Interviewer: The target is a Sel1 repeat family protein from Linnemannia hyalina.

Target sequence: MRNGGDYLEQDYSKALQWYLKASDAGNASAMFNIGFMYDDGRGVEQDAGKAMDWCLKASDSGDARAMFNIGFMYRIGRGVEQDDGKAMEWYTKARSAELAGVTA

Starting nanobody, numbered sequentially along the chain: QVQLQESGGGLVQPGGSLRLSCAASGRLSSDNAMSWFRQAPGKEREFVATARSSGGRTFYADSVQGRFTVSRDNAKNTVYLQMNSLKPEDTAVYYCAILQLDPSREPEDYWGQGTQVTVSS

Co-folded model of the target and the binder:
């Protein structure tokens, strides 16, 4: 056993527990990070559908990076059926959210 | 403006290998995705593989997982697709695509003209 192998998986599992708590408190970044963990299979079994669900939650909380990632998932058919039109809609939504955050 | 040039397509027997290349010219955002898509006759264009600039992340369509490897050379703005264990169902025109992920710019996809890959016994 490498000292890092089992420790790394336990570290991801502990991180997920803390992200879930932060998500329950409304933290959009935590929602996005949970989605990322499902997309990569870190601390959980990889599940692109759950990754999309968590990205949608983060998007509903205004996270522009989640909106970009949803668009990318539509473009490549990850967690959803490939749809270039929807991908562009989500990219536009993310850009609008980003511009609204940078006004002035 | 981003311009894309694919190369490396051709005719190959089942079980063979090909390596595709796509060089990008013009300015790329620091956060982008270089992707391969393909379109077989009478079918919709489908995703094959992608390499994102951030984090070195790659994703593959289920149909090519384990047989194809995508890689990129950021210094040359070039993406590669190593295709091994080729099957007749891999026959298609392969397109290079780049999505710039700069939120200060209009969302655009850039596409190459495509390179034909034919897998035939």
């Amino acid at each position: 056993m490498r000292n890092g192998g089992d420790y790394l998986e336990q570290d991801y599992s502990k991180a997920l527990q803390w992200y879930l708590k932060a998500s329950d408190a409304g933290n959009a970044s935590a929602m996005f990070n949970i989605g990322f963990m499902y997309d990569d299979g870190r601390g959980v079994e990889q599940d692109a559908g759950k990754a999309m669900d968590w990205c949608l939650k983060a998007s509903d909380s205004g996270d522009a990076r989640a909106m970009f990632n949803i668009g990318f998932m539509y473009r490549i058919g990850r967690g959803v059926e490939q749809d270039d039109g929807k991908a562009m809609e989500w990219y536009t939504k993310a850009r609008s959210a980003e511009l609204a955050g940078v006004t002035a | 403006q981003v311009q894309l040039q694919e190369s490396g397509g051709g005719l190959v027997q089942p079980g063979g290998s090909l390596r595709l290349s796509c060089a990008a010219s013009g300015r790329l955002s620091s956060d982008n995705a270089m992707s391969w898509f393909r379109q077989a006759p009478g079918k919709e264009r489908e995703f094959v593989a992608t390499a994102r600039s951030s984090g070195g992340r790659t994703f593959y369509a289920d149909s090519v997982q384990g047989r194809f490897t995508v890689s990129r050379d950021n210094a040359k703005n070039t993406v590669y697709l190593q295709m091994n264990s080729l099957k007749p169902e891999d026959t298609a025109v392969y397109y290079c695509a780049i999505l710039q992920l700069d939120p200060s710019r209009e969302p655009e996809d850039y596409w190459g003209q495509g390179t034909q890959v034919t897998v035939s016994s």

Designer: All structures and binding effects here are computed, and only experiments could confirm them.

Interviewer: What happens with R52->S/F59->K, both in the nanobody's CDR2?

Designer: That mutant ranks worse than the starting design, which remains our baseline. Originally, R52 lies against the target's F72, and F59 against its I76 and R78. With both swaps, no reliable bound structure emerges. Serine is much shorter than arginine, and lysine would bring a positive charge near R78, but either swap could be responsible.

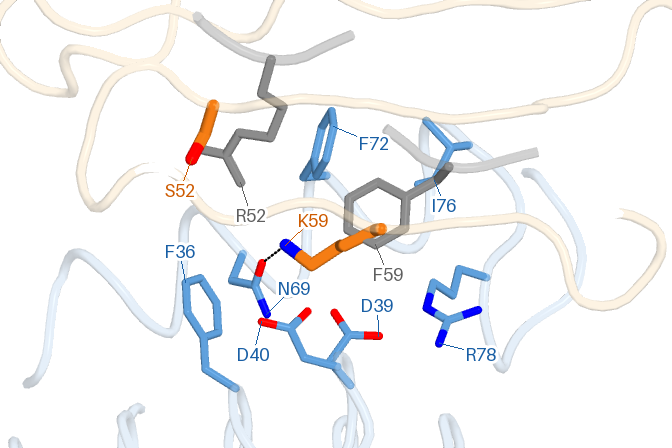
R52->S/F59->K near target F72, I76 and R78, with old side chains in gray, new ones in orange and target residues in blue. Dashes in these pictures mark polar contacts in a single prediction; the description keeps to bonds found in a majority of the models.

Interviewer: And F59->N alone?

Designer: It is predicted to bind more weakly. Asparagine still reaches the target's I76 but loses R78, while the binder's L101 picks up target F68. A small polar side chain probably cannot replace the broad surface of the ring.

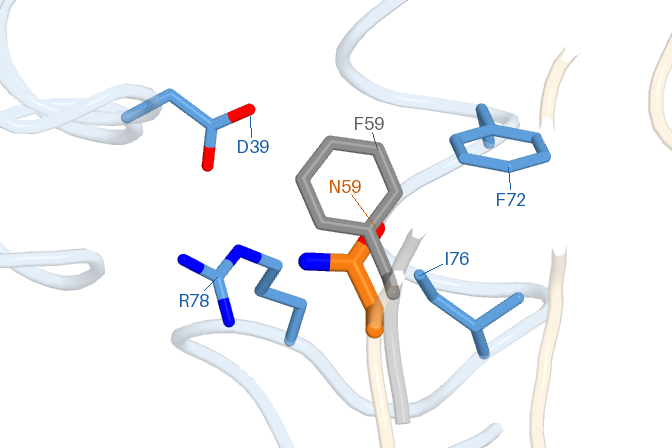
F59->N with target D39, F72, I76 and R78.

Interviewer: What about F59->Y?

Designer: The ranking is about level, so the baseline stays. Tyrosine keeps I76 and R78, adds target F72 and forms a hydrogen bond to target D39. Binder L101 again meets F68. The extra contacts bring no clear gain, perhaps because the hydroxyl and D39 must give up water to pair with each other.

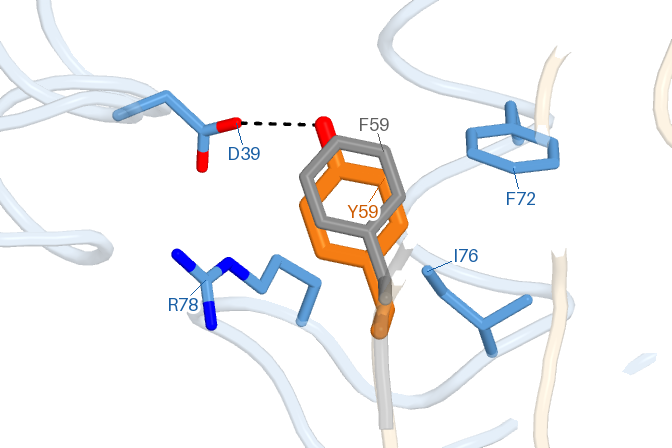
F59->Y beside target D39, F72, I76 and R78.

Interviewer: How does F59->L/D109->Y fare?

Designer: Far worse in the ranking. The ring at 59 is gone, and so is the CDR3 aspartate that forms a salt bridge with target R75. The prediction settles on no dependable binding arrangement, so I cannot describe new contacts or divide the blame.

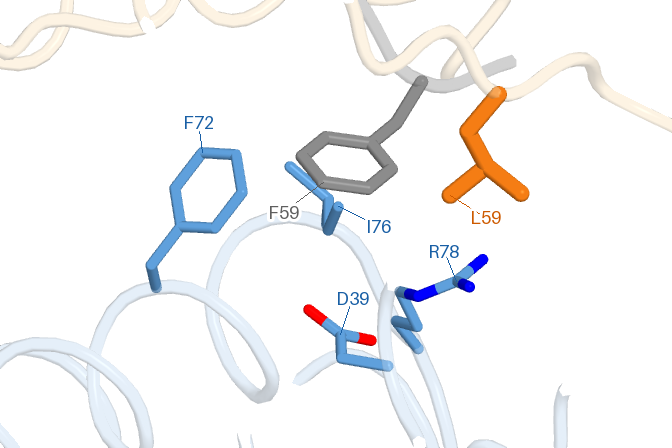
F59->L with target D39, F72, I76 and R78.

Interviewer: Take F59->Y/P103->L.

Designer: This one is predicted to bind more tightly and becomes the baseline, with both swaps carried forward. In CDR3, P103 touches only the target's F68, whereas leucine spreads across A64, R65, F68, A94 and E98. Y59 makes the same contacts as before. Since F59->Y alone is neutral, the gain probably comes from leucine, which can cover both nonpolar residues and the carbon stems of charged ones.

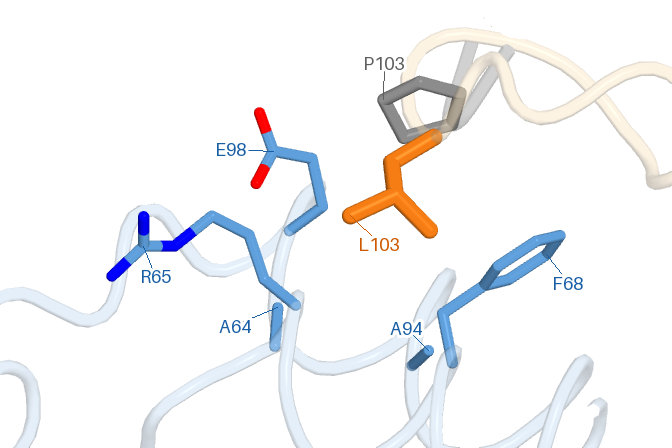
P103->L among target A64, R65, F68, A94 and E98.

Interviewer: What does L101->T/S104->I do in the same loop?

Designer: It ranks worse. Binder residue 101 moves from target F68 to F72, and 104 trades a backbone hydrogen bond to target R95 for side-chain packing against it. The whole nanobody shifts, and its framework residue F37 loses target R75. Both new side chains branch close to the backbone, which might reshape the loop, but their effects cannot be separated.

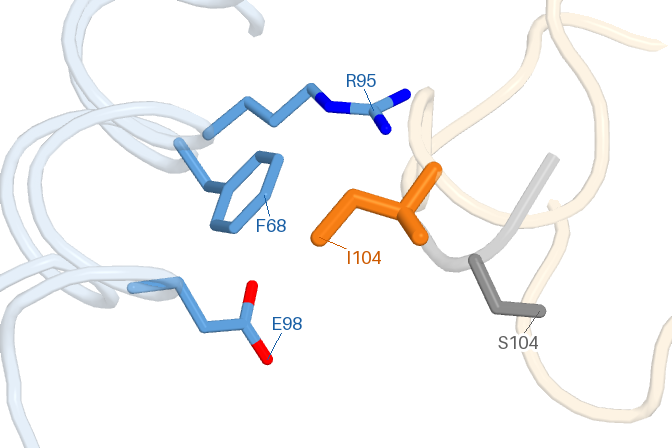
S104->I near target F68, R95 and E98, with the old binder superimposed on the new pose.

Interviewer: Back in CDR2, what about R52->Y?

Designer: Predicted binding is much weaker. In this baseline, R52 rests on target F72 and donates a hydrogen bond to target N69. Tyrosine keeps only F72. Binder R57 gains a salt bridge to D39, but Y59, L99 and L103 each lose a contact. I infer that arginine's flexible stem and polar tip fit here in a way that a rigid ring does not.

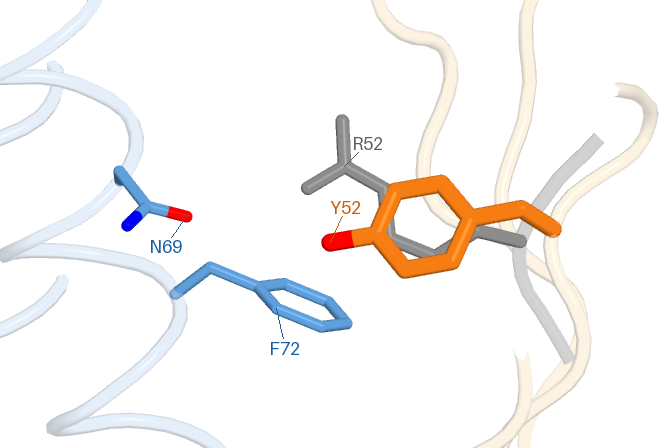
R52->Y next to target N69 and F72.

Interviewer: And L103->V/R105->A?

Designer: The pair ranks below the baseline. Valine retains only target E98 from the patch that leucine covers, and binder L99 loses target R75. Residue 105 keeps its hydrogen bond to target R95, which comes from the backbone and needs no arginine. That makes valine's short reach the likelier cause, though neither swap is seen alone.

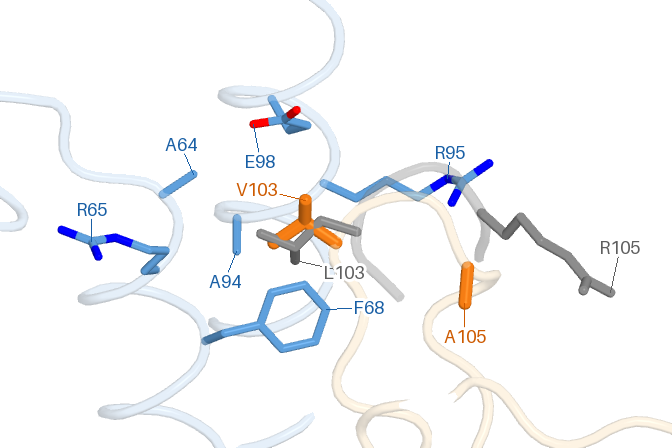
L103->V/R105->A with target A64, R65, F68, A94, R95 and E98.

Interviewer: What comes of A33->I/P107->M?

Designer: Weaker binding is predicted. In CDR1, isoleucine touches target F72 just as alanine does. In CDR3, methionine keeps proline's contact with target Y91 and adds F68 and R95. However, binder R52 loses F72, L99 loses R75, and S104 loses its hydrogen bond to R95. The added bulk may displace neighbors, or the loop may miss proline's stiffness.

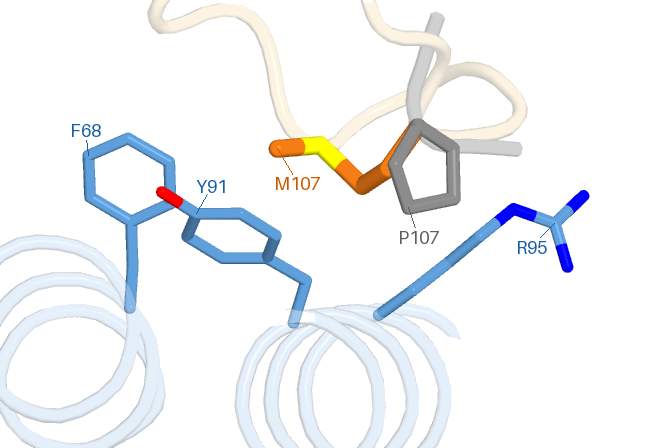
P107->M beside target F68, Y91 and R95.

Interviewer: How about L103->Q?

Designer: It ranks worse. Glutamine makes no lasting contact with the target, so the whole patch under leucine is given up. The two side chains are similar in size, which suggests that leucine's nonpolar character matters.

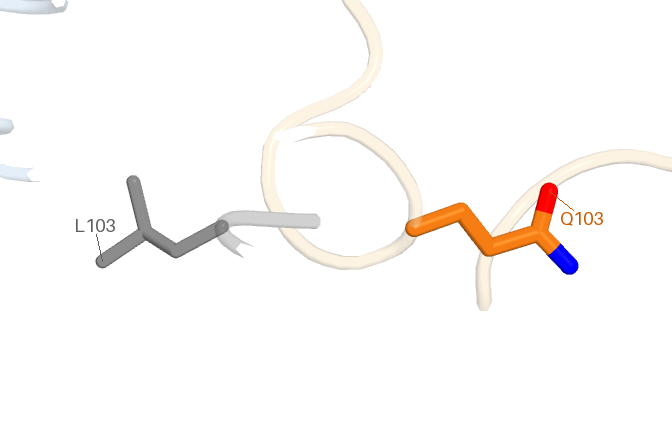
L103->Q, with the old binder overlaid on the new pose and no target residue near enough to draw.

Interviewer: And Q100->L, also in CDR3?

Designer: The ranking is essentially unchanged, and Q100 stays. Either side chain only grazes target F68. A more hydrophobic residue presumably offers little when there is almost nothing within reach to bury it against.

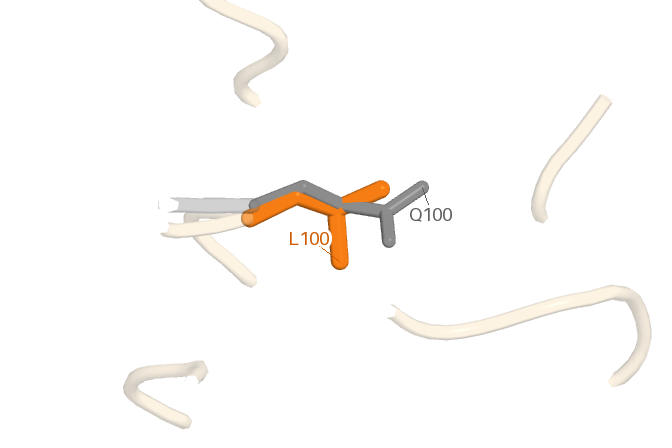
Q100->L, with no target residue close enough to be shown.

Interviewer: What about its neighbor, L99->P?

Designer: That mutant is predicted to bind more weakly. Leucine sits against the target's F68, R75 and Y91, while proline just brushes F72 and Y91. Further along the loop, E106 gains a salt bridge to target R95, and P107 reaches M88 and T92. These apparently do not make up for the lost packing, and proline may also strain the backbone.

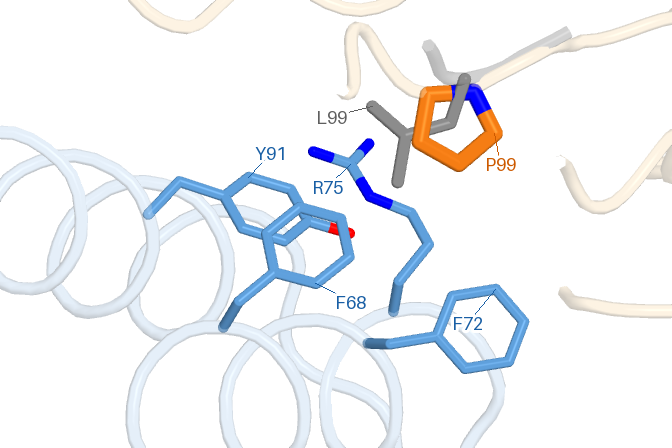
L99->P with target F68, F72, R75 and Y91.

Interviewer: How does P107->D compare?

Designer: It ranks worse than the baseline. Aspartate forms a salt bridge with target R95 but abandons proline's contact with Y91. Binder L99 also loses Y91, and S104 loses its backbone hydrogen bond to R95. That bond also disappears in the mutant carrying M107, so proline may help hold the loop in shape.

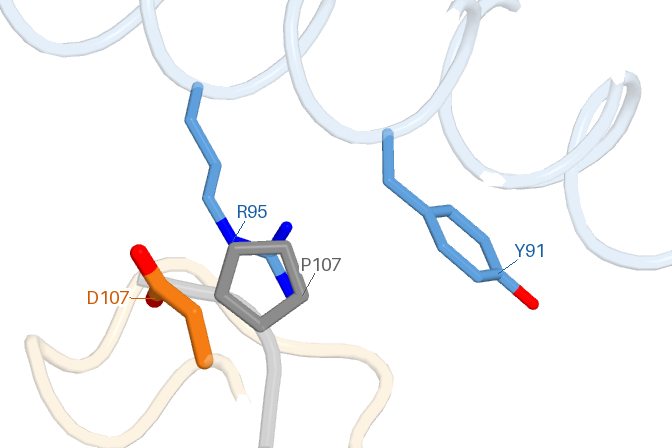
P107->D near target Y91 and R95.

Interviewer: What does L103->F give?

Designer: A weaker predicted binder. Phenylalanine keeps the target's F68 and E98 but misses A64, R65 and A94, and binder L99 loses R75. Taken with the proline, valine and glutamine versions, this suggests that the site favors leucine's particular reach and branched shape as well as its hydrophobicity.

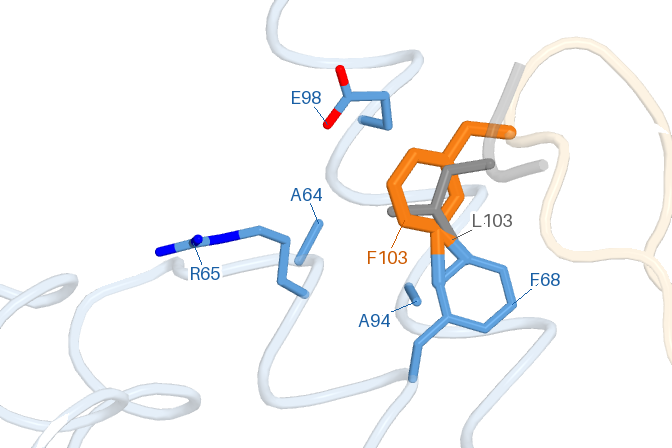
L103->F among target A64, R65, F68, A94 and E98.

Interviewer: And A33->Y/R57->W, in CDR1 and CDR2?

Designer: Together they rank worse. Y33 keeps target F72 and adds a hydrogen bond to N69. Residue 57 leaves target F36 to lie against D39 and F72, with a hydrogen bond to D40. Meanwhile, binder R52 and Y59 both lose F72, and Y59 loses its bond to D39. The new rings seem to compete with existing partners, though I cannot single out either one.

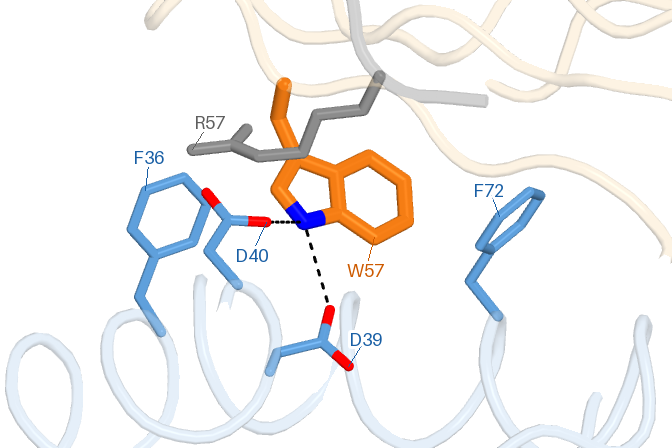
R57->W with target F36, D39, D40 and F72.

Interviewer: What happens with L101->R?

Designer: It is predicted to bind much more tightly, and it becomes the baseline. Arginine preserves leucine's contact with target F68 and adds a salt bridge to target E98. Its long stem can lie on the ring while its charged tip reaches the acid, which plausibly explains the gain.

The surroundings adjust too. Binder R57 forms a salt bridge with target D39, and binder E106 forms one with target R95. Y59 gives up its bond to D39, and L103 trades A64 and A94 for R95, so some of the benefit may be indirect.

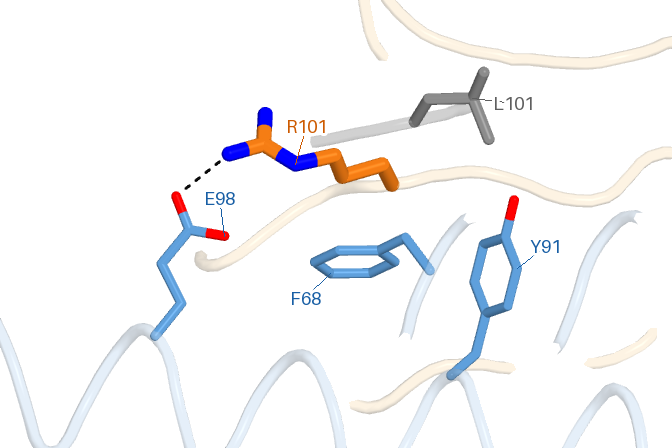
L101->R beside target F68, Y91 and E98.

Interviewer: And L99->F?

Designer: It ranks far worse. In this baseline, leucine nestles against the target's R75, M88 and Y91. With phenylalanine there is no trustworthy bound structure to inspect. The ring may be too bulky, and since proline also does poorly, the position appears to need a close fit.

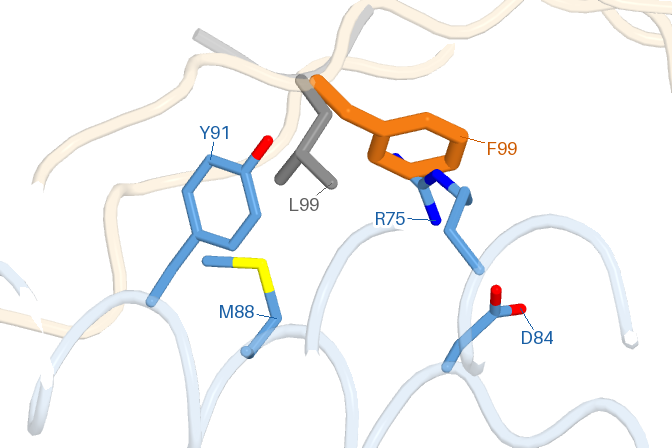
L99->F overlaid on the earlier design's pose, with target R75, D84, M88 and Y91.

Interviewer: Which design comes out best overall?

Designer: The one carrying F59->Y/L101->R/P103->L. It ranks far better than the start, though confidence in its predicted interface is only moderate.

Final sequence: QVQLQESGGGLVQPGGSLRLSCAASGRLSSDNAMSWFRQAPGKEREFVATARSSGGRTYYADSVQGRFTVSRDNAKNTVYLQMNSLKPEDTAVYYCAILQRDLSREPEDYWGQGTQVTVSS

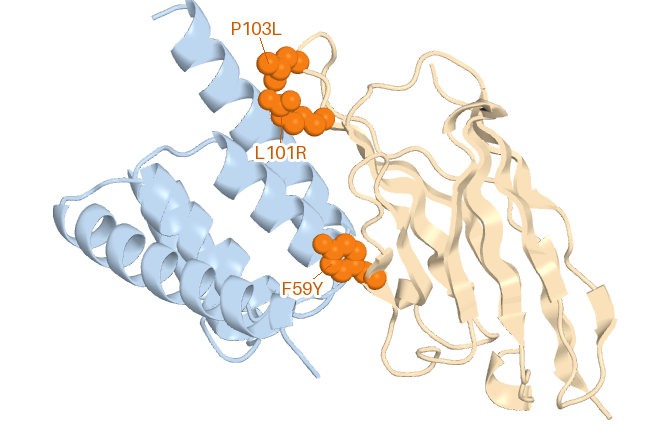
The whole final complex, with the target in pale blue, the binder in pale orange and side chains that differ from the start as orange spheres.

Interviewer: So what does this target want from a binder?

Designer: The predictions favor close packing on its helices, supported by complementary charges. In CDR3, they prefer leucine at 99 against the target's R75, M88 and Y91, and arginine at 101 spanning F68 and E98. They also favor leucine at 103 against R95 and E98, and proline at 107 against Y91, T92 and R95.

Around the target's F72 and I76, they favor keeping a small residue at binder position 33, arginine at 52 and an aromatic ring at 59, either phenylalanine or tyrosine. Framework F37 and F47 add packing on R75 and I76.

The final model also pairs binder R57 with target D39 and D40, R45 with D84, E106 with R95, and D109 with R75, although no single swap tests those binder residues. Backbone hydrogen bonds from 103 and 105 also hold R95.

The predictions discourage rings at 52, 99 and 103, proline at 99, and polar replacements such as N59, Q103 and D107. Extra bulk around F72 looks risky too, though that evidence comes from paired swaps. A new contact tends to be favored when it preserves the packing already there, as R101 does, and disfavored when it costs that packing, as D107 does.